The binder covers a face of the archaeal UPF0201 protein A3K60_05260 made of β-strands and their adjoining loops, where charged and polar side chains lie among a few hydrophobic ones. The binder is a 113-residue nanobody. Every structure and change in binding described here is computed rather than measured.

Target: MLIVRLSARCYPTESKDKVEKAIRSIFPNVKFEGDDPIHGTSSSIEMFSELLKRQRIRNAARAVLRRGTINRTTVFKLNKQVAAVGKISFSQESHALGDIEVAFESDDIDALIESVAPDTRRIDAS

Starting nanobody: EVQLVESGGGVVQPGGSLRLSCVASRIGFIIFDMAWYRQTPGNQRDWLATIMLLGSTDYADSVKGRFTVSRDNAKNTVYLQMNSLRPEDTALYYCRDDWNRYWGQGTLVTVSS

Predicted structure:
Amino acid sequence: MLIVRLSARCYPTESKDKVEKAIRSIFPNVKFEGDDPIHGTSSSIEMFSELLKRQRIRNAARAVLRRGTINRTTVFKLNKQVAAVGKISFSQESHALGDIEVAFESDDIDALIESVAPDTRRIDAS
Amino acid sequence: EVQLVESGGGVVQPGGSLRLSCVASRIGFIIFDMAWYRQTPGNQRDWLATIMLLGSTDYADSVKGRFTVSRDNAKNTVYLQMNSLRPEDTALYYCRDDWNRYWGQGTLVTVSS
Repeated sequence: MLIVRLSARCYPTESKDKVEKAIRSIFPNVKFEGDDPIHGTSSSIEMFSELLKRQRIRNAARAVLRRGTINRTTVFKLNKQVAAVGKISFSQESHALGDIEVAFESDDIDALIESVAPDTRRIDAS
Repeated sequence: EVQLVESGGGVVQPGGSLRLSCVASRIGFIIFDMAWYRQTPGNQRDWLATIMLLGSTDYADSVKGRFTVSRDNAKNTVYLQMNSLRPEDTALYYCRDDWNRYWGQGTLVTVSS
């Protein structure tokens, strides 16, 4: 079973609708709660997986997802501004308007990571 | 189901410090957003601070600069470092899992000369 949970700050200078739209570009079926932080839940990573393929970043994503693994969960950040244009960029540093904080919870986290971000160093790195 | 246990409360003089801990009981799942609240008798619980999964924080004006929230996700633990304590900080302190809406039982902090 897969559960996606995410949070994002919505600062007074930001539009909640724009932050939600950015998140939906990566997780289209997300259900939102709250205003600041905005909380989201989803059971689907299909668009996330598709974007990793289109952007040819599956090998980089593999490293990030492996690094963020704690037990049955992997945690990572997505760049909020890049998400606003419908793309994935993994963040390592905090930004002034924050990032999208994401957790994937799975009964088999290793299998999940292999399915979305297989080792493609010979394919994606070209 | 998540069970939250606070600890670290006690009696301290004005100007002193305490560190509170909040441990979540469910191993294998990460606690997302956690918050600290406090309550005096006859009053509602006052929000103090929130910490998001990856360390982003927010504080009530009344404690900003004196209290610091932090977390250790490997231990499912959130901390509240309280410095420069004042008598008005005397309260029952609660942690809350804001995502699942669970409360801990509370730990008492008394600031008294």

Numbering is sequential along each chain and follows no antibody scheme. Each step is compared with the reference, the best design up to that point. Substitutions are always in the binder.

## Step 1: F32G+W99N

The binder's Phe32, in CDR1, packs against the target's Arg5, Leu6, Ser7 and Ala103, while Trp99, in CDR3, covers target Arg5, Leu6, His39 and Gly40. Replacing both is predicted to be neutral, and the reference stays. However, the nanobody docks differently: Gly32 has no stable contact, and Asn99 hydrogen-bonds to target Lys53. The tie therefore does not show that the rings are dispensable in the original pose.

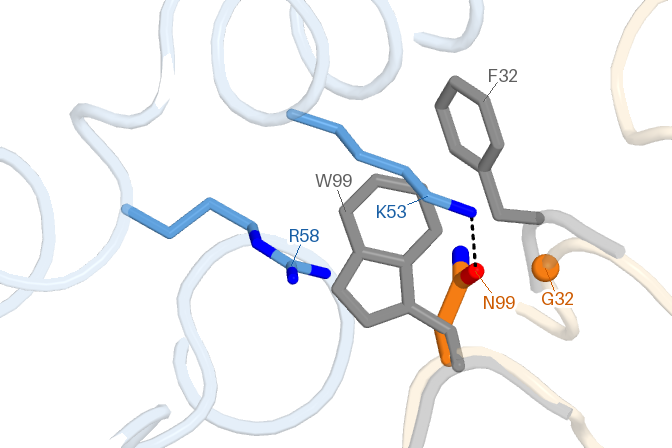
F32G+W99N near target Lys53 and Arg58, with the old binder overlaid on the new pose, old side chains in gray, new ones in orange and target residues in blue. Dashes in these pictures mark polar contacts in a single prediction; the discussion ignores those that don't recur across predictions.

## Step 2: D33H

Asp33, in CDR1, hydrogen-bonds to the target's Ser7 and His39. Histidine scores about level with it and is not adopted. It keeps the Ser7 bond and packs against target Pro37 and His39, which may make up for the lost His39 bond.

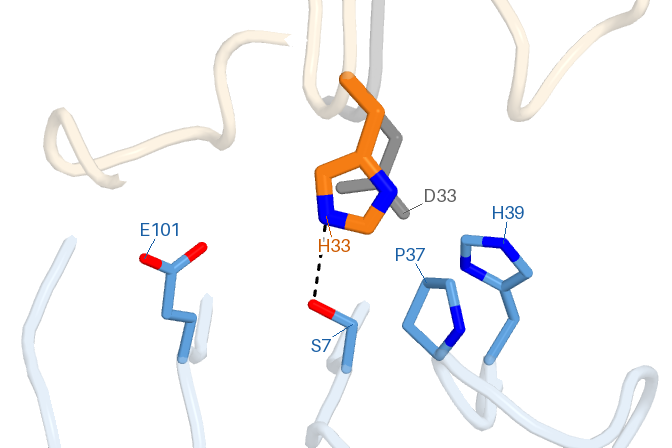
D33H with target Ser7, Pro37, His39 and Glu101.

## Step 3: W99Q

Here Trp99 alone is replaced, removing the indole that lies over target Arg5, Leu6, His39 and Gly40. The variant scores below the reference. No reliable pose emerges, which suggests that a flexible amide cannot stand in for the broad ring.

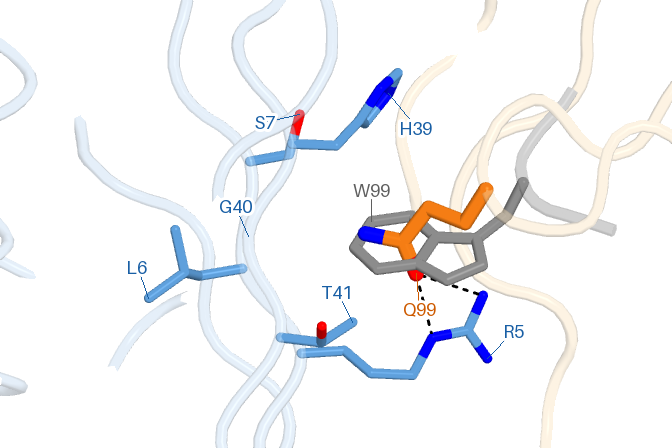
W99Q with target Arg5, Leu6, His39 and Gly40.

## Step 4: W99E

The same tryptophan, which touches target Arg5, becomes an acid. The calculation disfavors this substitution, and the docking is again uncertain. Any attraction to the arginine seems too little to replace aromatic packing.

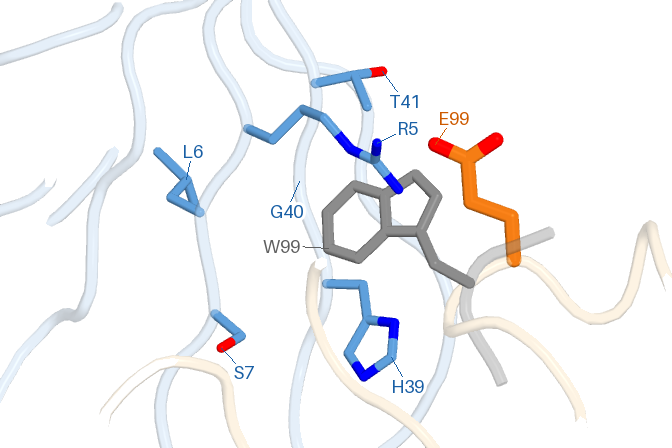
W99E with target Arg5, Leu6, His39 and Gly40.

## Step 5: I27K+L54M

Ile27, in CDR1, has no stable target contact. Leu54, in CDR2, packs against the target's Val75, Phe76, Lys77 and Glu101, and its backbone hydrogen-bonds to Glu101. The pair is predicted to be beneficial and enters the reference. Met54 keeps all of leucine's contacts, the Lys27 backbone bonds to target Arg72, and binder Ser56 gains a hydrogen bond to Glu101. The added bonds may explain the gain, but neither substitution can be credited alone.

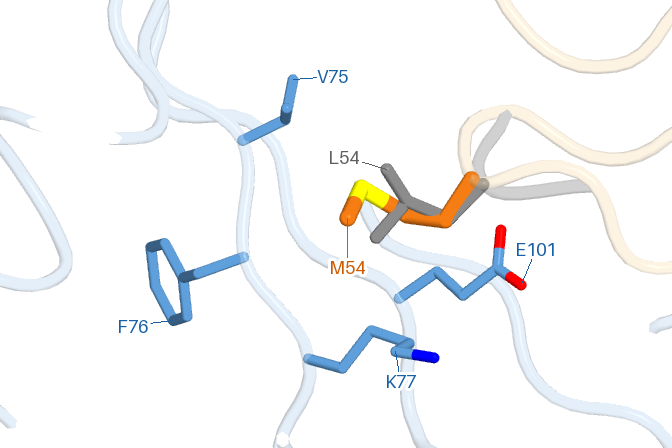
L54M with target Val75, Phe76, Lys77 and Glu101.

## Step 6: N100D

Asn100, in CDR3, makes no lasting contact with the target. With aspartate, the nanobody is predicted to bind more tightly, so the substitution is kept. Asp100 has no lasting contact either, leaving the gain unexplained by direct interactions. Attraction to the nearby target Arg5 is one possibility.

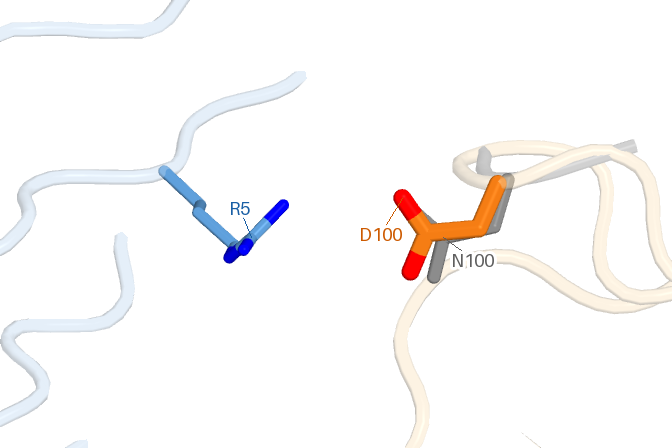
N100D with target Arg5.

## Step 7: L53I

Leu53, in CDR2, rests on the target's Val75 and Ala103, with a backbone hydrogen bond to Glu101. Its β-branched isomer scores above the reference and is carried forward. Ile53 retains only the Val75 contact, but the backbones of binder Gly28 and Ile30 gain hydrogen bonds to target Arg72 and Thr73, respectively. The benefit may be indirect, with CDR1 settling better against the target.

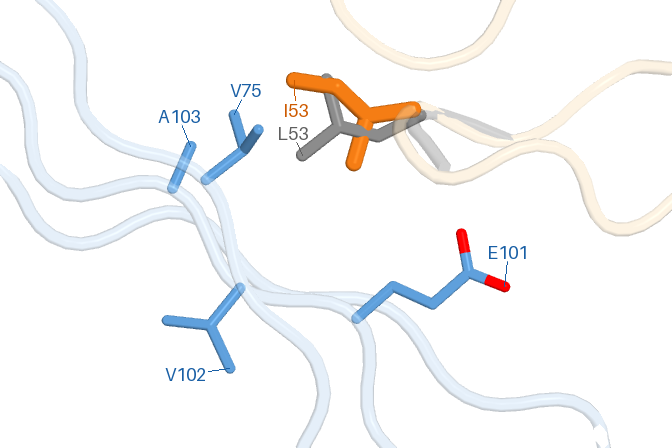
L53I with target Val75, Glu101 and Ala103.

## Step 8: F29W+I30L

In CDR1, Phe29 lies against target Arg72 and Glu105, while Ile30 packs on target Ile70 and Thr73 and bonds to Thr73 through its backbone. Together the substitutions are predicted to boost binding, and both join the reference. Trp29 extends to target Ser106, and Leu30 keeps the same packing partners, although both backbone bonds from the previous step disappear. The larger ring could compensate, but its contribution is not isolated.

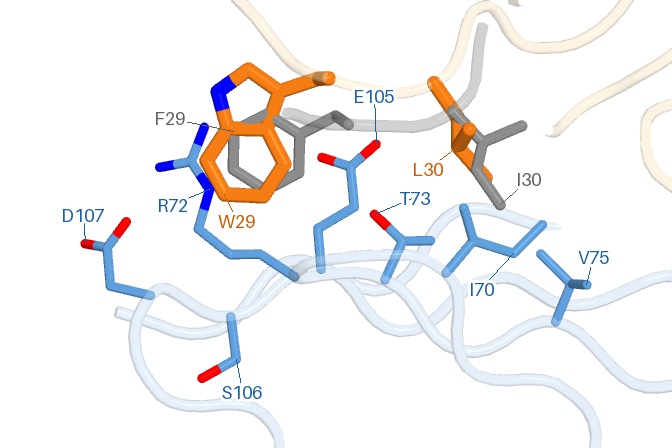
F29W+I30L with target Ile70, Arg72, Thr73, Glu105 and Ser106.

## Step 9: D98S

Asp98, in CDR3, only grazes the target's His39. Serine is predicted to be neutral, so aspartate stays. The contact remains just as marginal, suggesting that the charge matters little in this design.

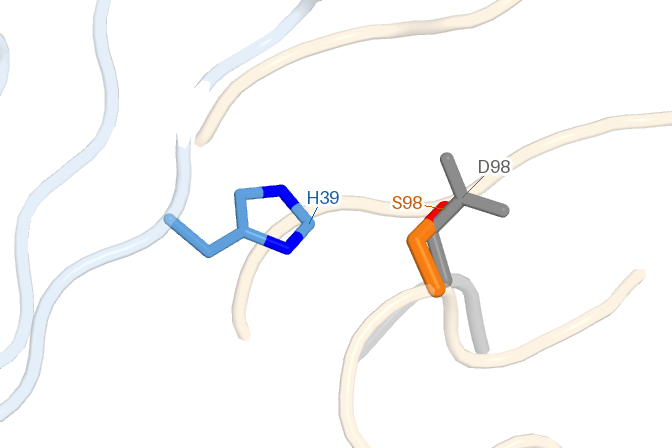
D98S with target His39.

## Step 10: R26N+G28S

The binder's Arg26 forms a salt bridge with target Glu105, despite lying near the like-charged target Arg5. Gly28 brushes target Asn71 and Arg72. The double substitution scores far below the reference. Asn26 has no stable contact, while Ser28 touches as lightly as glycine did. The missing salt bridge is a plausible cause, though the loop may also need glycine's flexibility.

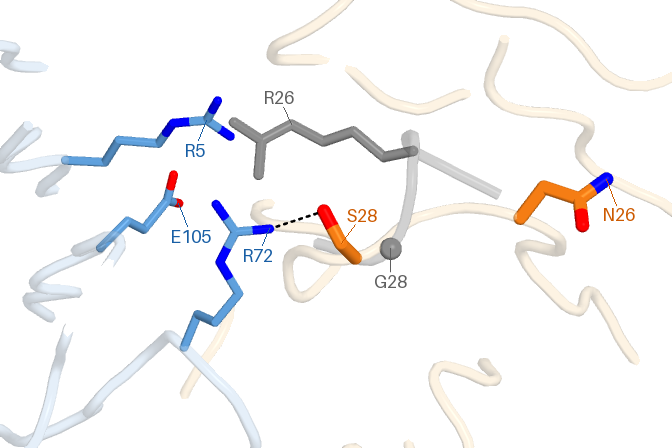
R26N+G28S with target Arg5, Arg72 and Glu105.

## Step 11: M52E+D58E

In CDR2, Met52 packs across the target's Ser7, Ala8, Arg9 and Glu101. Asp58 forms a salt bridge with Arg9 and sits near target Asp36. Two glutamates here are predicted to be strongly deleterious. Both make only glancing contacts, the Arg9 bridge is gone, and binder Asp33 loses its bond to Ser7. A new bridge from binder Asp100 to target Arg5 does not rescue the design. Lost packing, lost ion pairing and an acid beside Glu101 could all contribute.

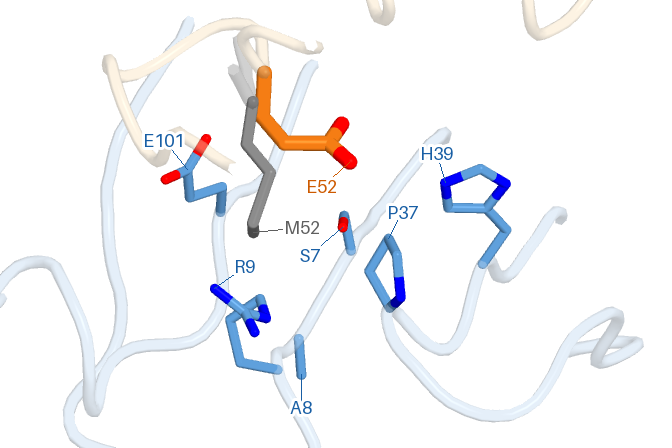
M52E with target Ser7, Ala8, Arg9, Pro37, His39 and Glu101.

## Step 12: I53H

Ile53 sits on the target's Val75. With histidine, the nanobody is predicted to bind much more weakly. His53 still reaches Val75, but binder Leu30 loses contact with target Thr73, and binder Phe32 with target Leu6. A flat, polar ring probably fits this spot less well than an aliphatic side chain and unsettles CDR1.

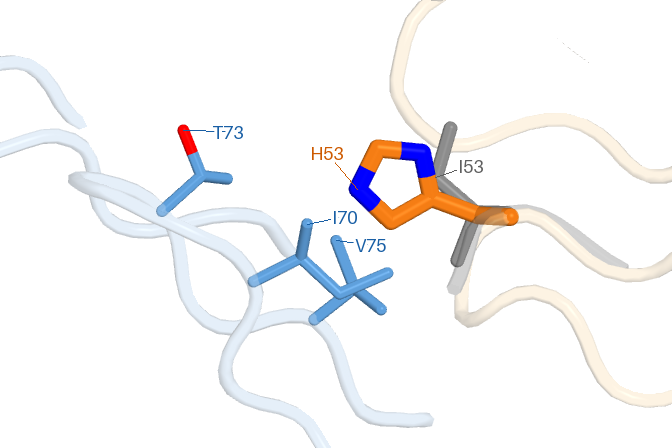
I53H with target Ile70, Thr73 and Val75, the old binder overlaid on the new pose.

## Step 13: L30R+S56G

Leu30 packs against target Ile70 and Thr73, and Ser56, in CDR2, hydrogen-bonds to target Glu101. The calculation heavily disfavors the pair. Arg30 keeps both packing partners and Gly56 bonds to Glu101 through its backbone, but binder Arg26 loses its bridge to target Glu105, and binder Trp29 leaves target Arg72. These losses point to a disturbed CDR1, though either substitution could be responsible.

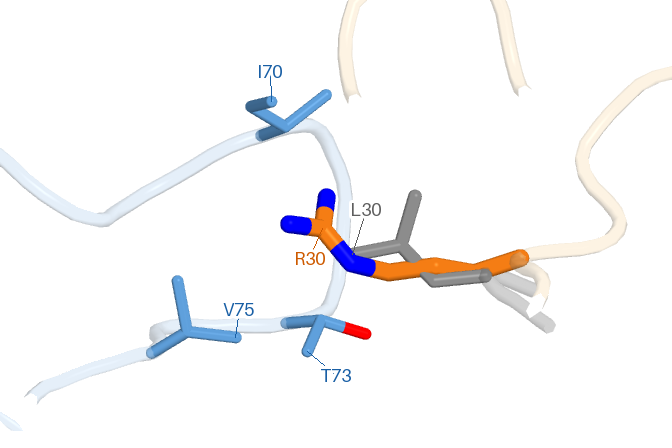
L30R with target Ile70, Thr73 and Val75.

## Step 14: W99Y

Trp99, still spanning target Arg5, Leu6, His39 and Gly40, becomes tyrosine. The substitution is favored by the calculation and gives a new reference. Tyr99 gives up Leu6 but keeps the other packing, and it hydrogen-bonds to target Thr41 and the Gly40 backbone. Binder Asp100 also forms a salt bridge with Arg5. Tyrosine seems to supply the flat surface that the nonaromatic replacements lack, while its hydroxyl suits the polar edge of the site.

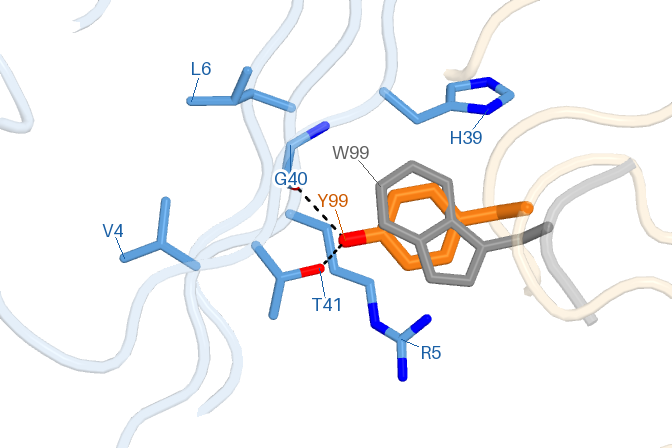
W99Y with target Arg5, Leu6, His39, Gly40 and Thr41.

## Step 15: D33T+D98F

Asp33 bonds to target Ser7 and His39, and Asp98 now packs against that same histidine. Replacing both is predicted to diminish binding sharply. Thr33 bonds only to His39, and Phe98 packs on His39 and target Glu33. Meanwhile binder Tyr99 loses its His39 contact and the Arg26 salt bridge breaks. The new phenyl ring may crowd this area, but the lost Ser7 bond could matter too.

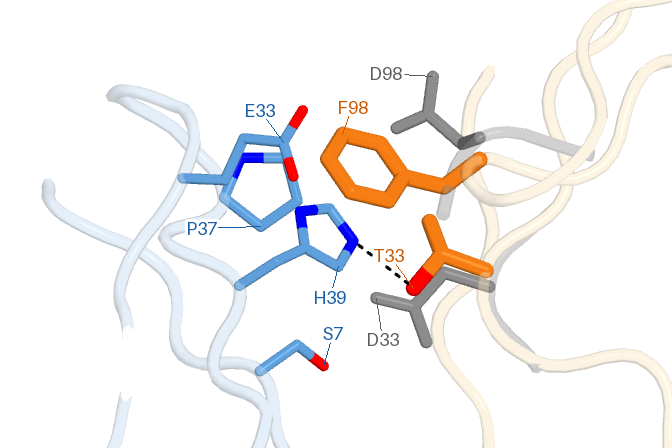
D33T+D98F with target Ser7, Glu33, Pro37 and His39.

## Step 16: D33N

Asp33, with its bonds to target Ser7 and His39, is exchanged for its uncharged amide. The variant scores far below the reference. Asn33 keeps the Ser7 bond but merely packs on His39, and binder Ile53, Asp98 and Tyr99 each lose a contact. The carboxylate probably helps position the surrounding loops. Histidine also loses the His39 bond yet ties in step 2, perhaps because of its extra packing or the different reference.

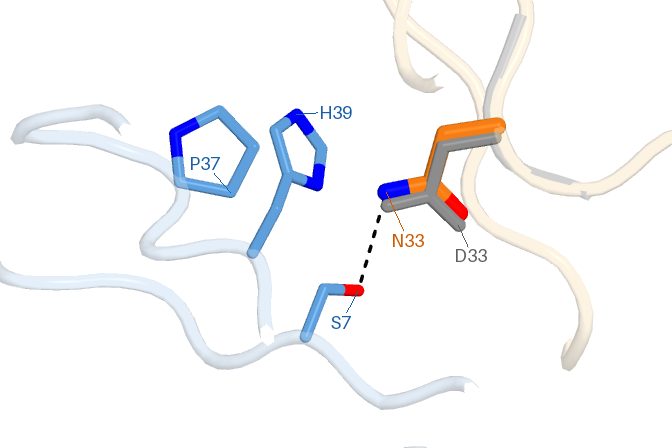
D33N with target Ser7, Pro37 and His39.

## Step 17: L30M+D33T

In the current reference, Leu30 packs only on target Thr73, while Asp33 bonds to target Ser7 and His39. This combination is predicted to be highly deleterious. Met30 adds contacts with target Ile70 and Val75, Thr33 bonds only to Ser7, and binder Asp98 picks up a bond to His39. The contacts do not clearly explain the drop, although losing Asp33 is a reasonable suspect given step 16.

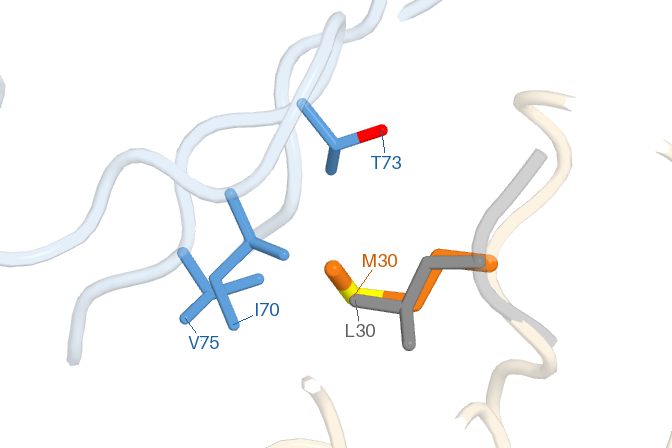
L30M with target Ile70, Thr73 and Val75.

## Step 18: L30S

Leu30, resting on the target's Thr73, is shortened to serine. Predicted binding is much weaker. Ser30 still touches Thr73 and even hydrogen-bonds to it, while binder Asp98 loses its packing on target His39. A small polar group apparently cannot replace hydrophobic bulk here.

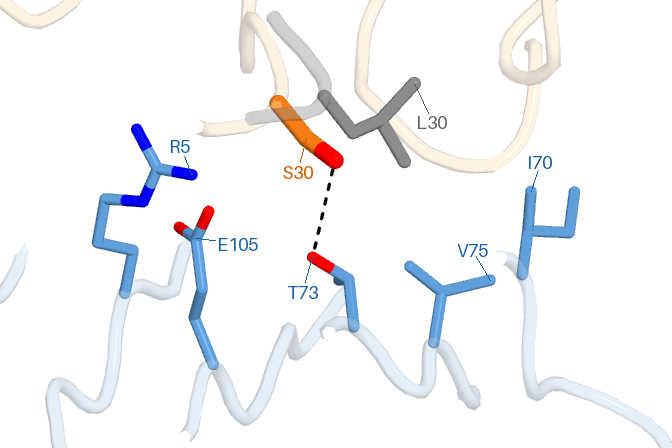
L30S with target Ile70, Thr73 and Val75.

## What the target wants

The best design is the reference from step 14, carrying I27K+F29W+I30L+L53I+L54M+W99Y+N100D. It scores far above the starting nanobody, and its interface is modelled with confidence.

Final nanobody: EVQLVESGGGVVQPGGSLRLSCVASRKGWLIFDMAWYRQTPGNQRDWLATIMIMGSTDYADSVKGRFTVSRDNAKNTVYLQMNSLRPEDTALYYCRDDYDRYWGQGTLVTVSS

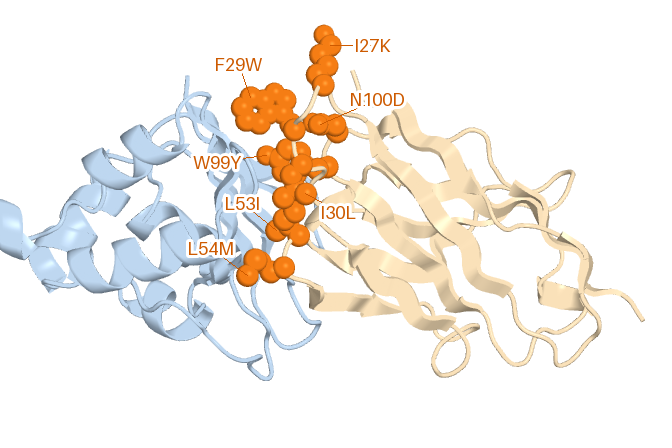
The final complex, with the target in pale blue, the binder in pale orange and side chains that differ from the start as orange spheres.

The predictions favor aromatic cover around the target's Arg5. Binder position 99 does best with tyrosine, which both packs and hydrogen-bonds, and Phe32 covers the adjacent strand surface. At the other edge, Trp29 lies over target Arg72, Glu105 and Ser106.

Along the target's Thr73 to Lys77 strand, the calculation prefers nonpolar side chains: leucine at binder position 30, isoleucine at 53 and methionine at 54, though Leu30 and Met54 each arrive with a second substitution. Met52 adds packing across target Ser7 to Arg9.

Among polar contacts, the binder's Asp33, bonded to target Ser7 and His39, has the clearest support. The favored design also pairs binder Arg26 with target Glu105, Asp58 with Arg9, Asp100 with Arg5 and Arg101 with Glu33, although the first two are tested only in double substitutions and the last not at all.

The predictions argue against glutamine or glutamate at binder position 99, serine at 30, histidine at 53 and asparagine at 33. They also suggest that a new hydrogen bond is a poor trade for lost packing, and that each substitution should be judged by what happens to the neighboring loops as well as by its own contacts.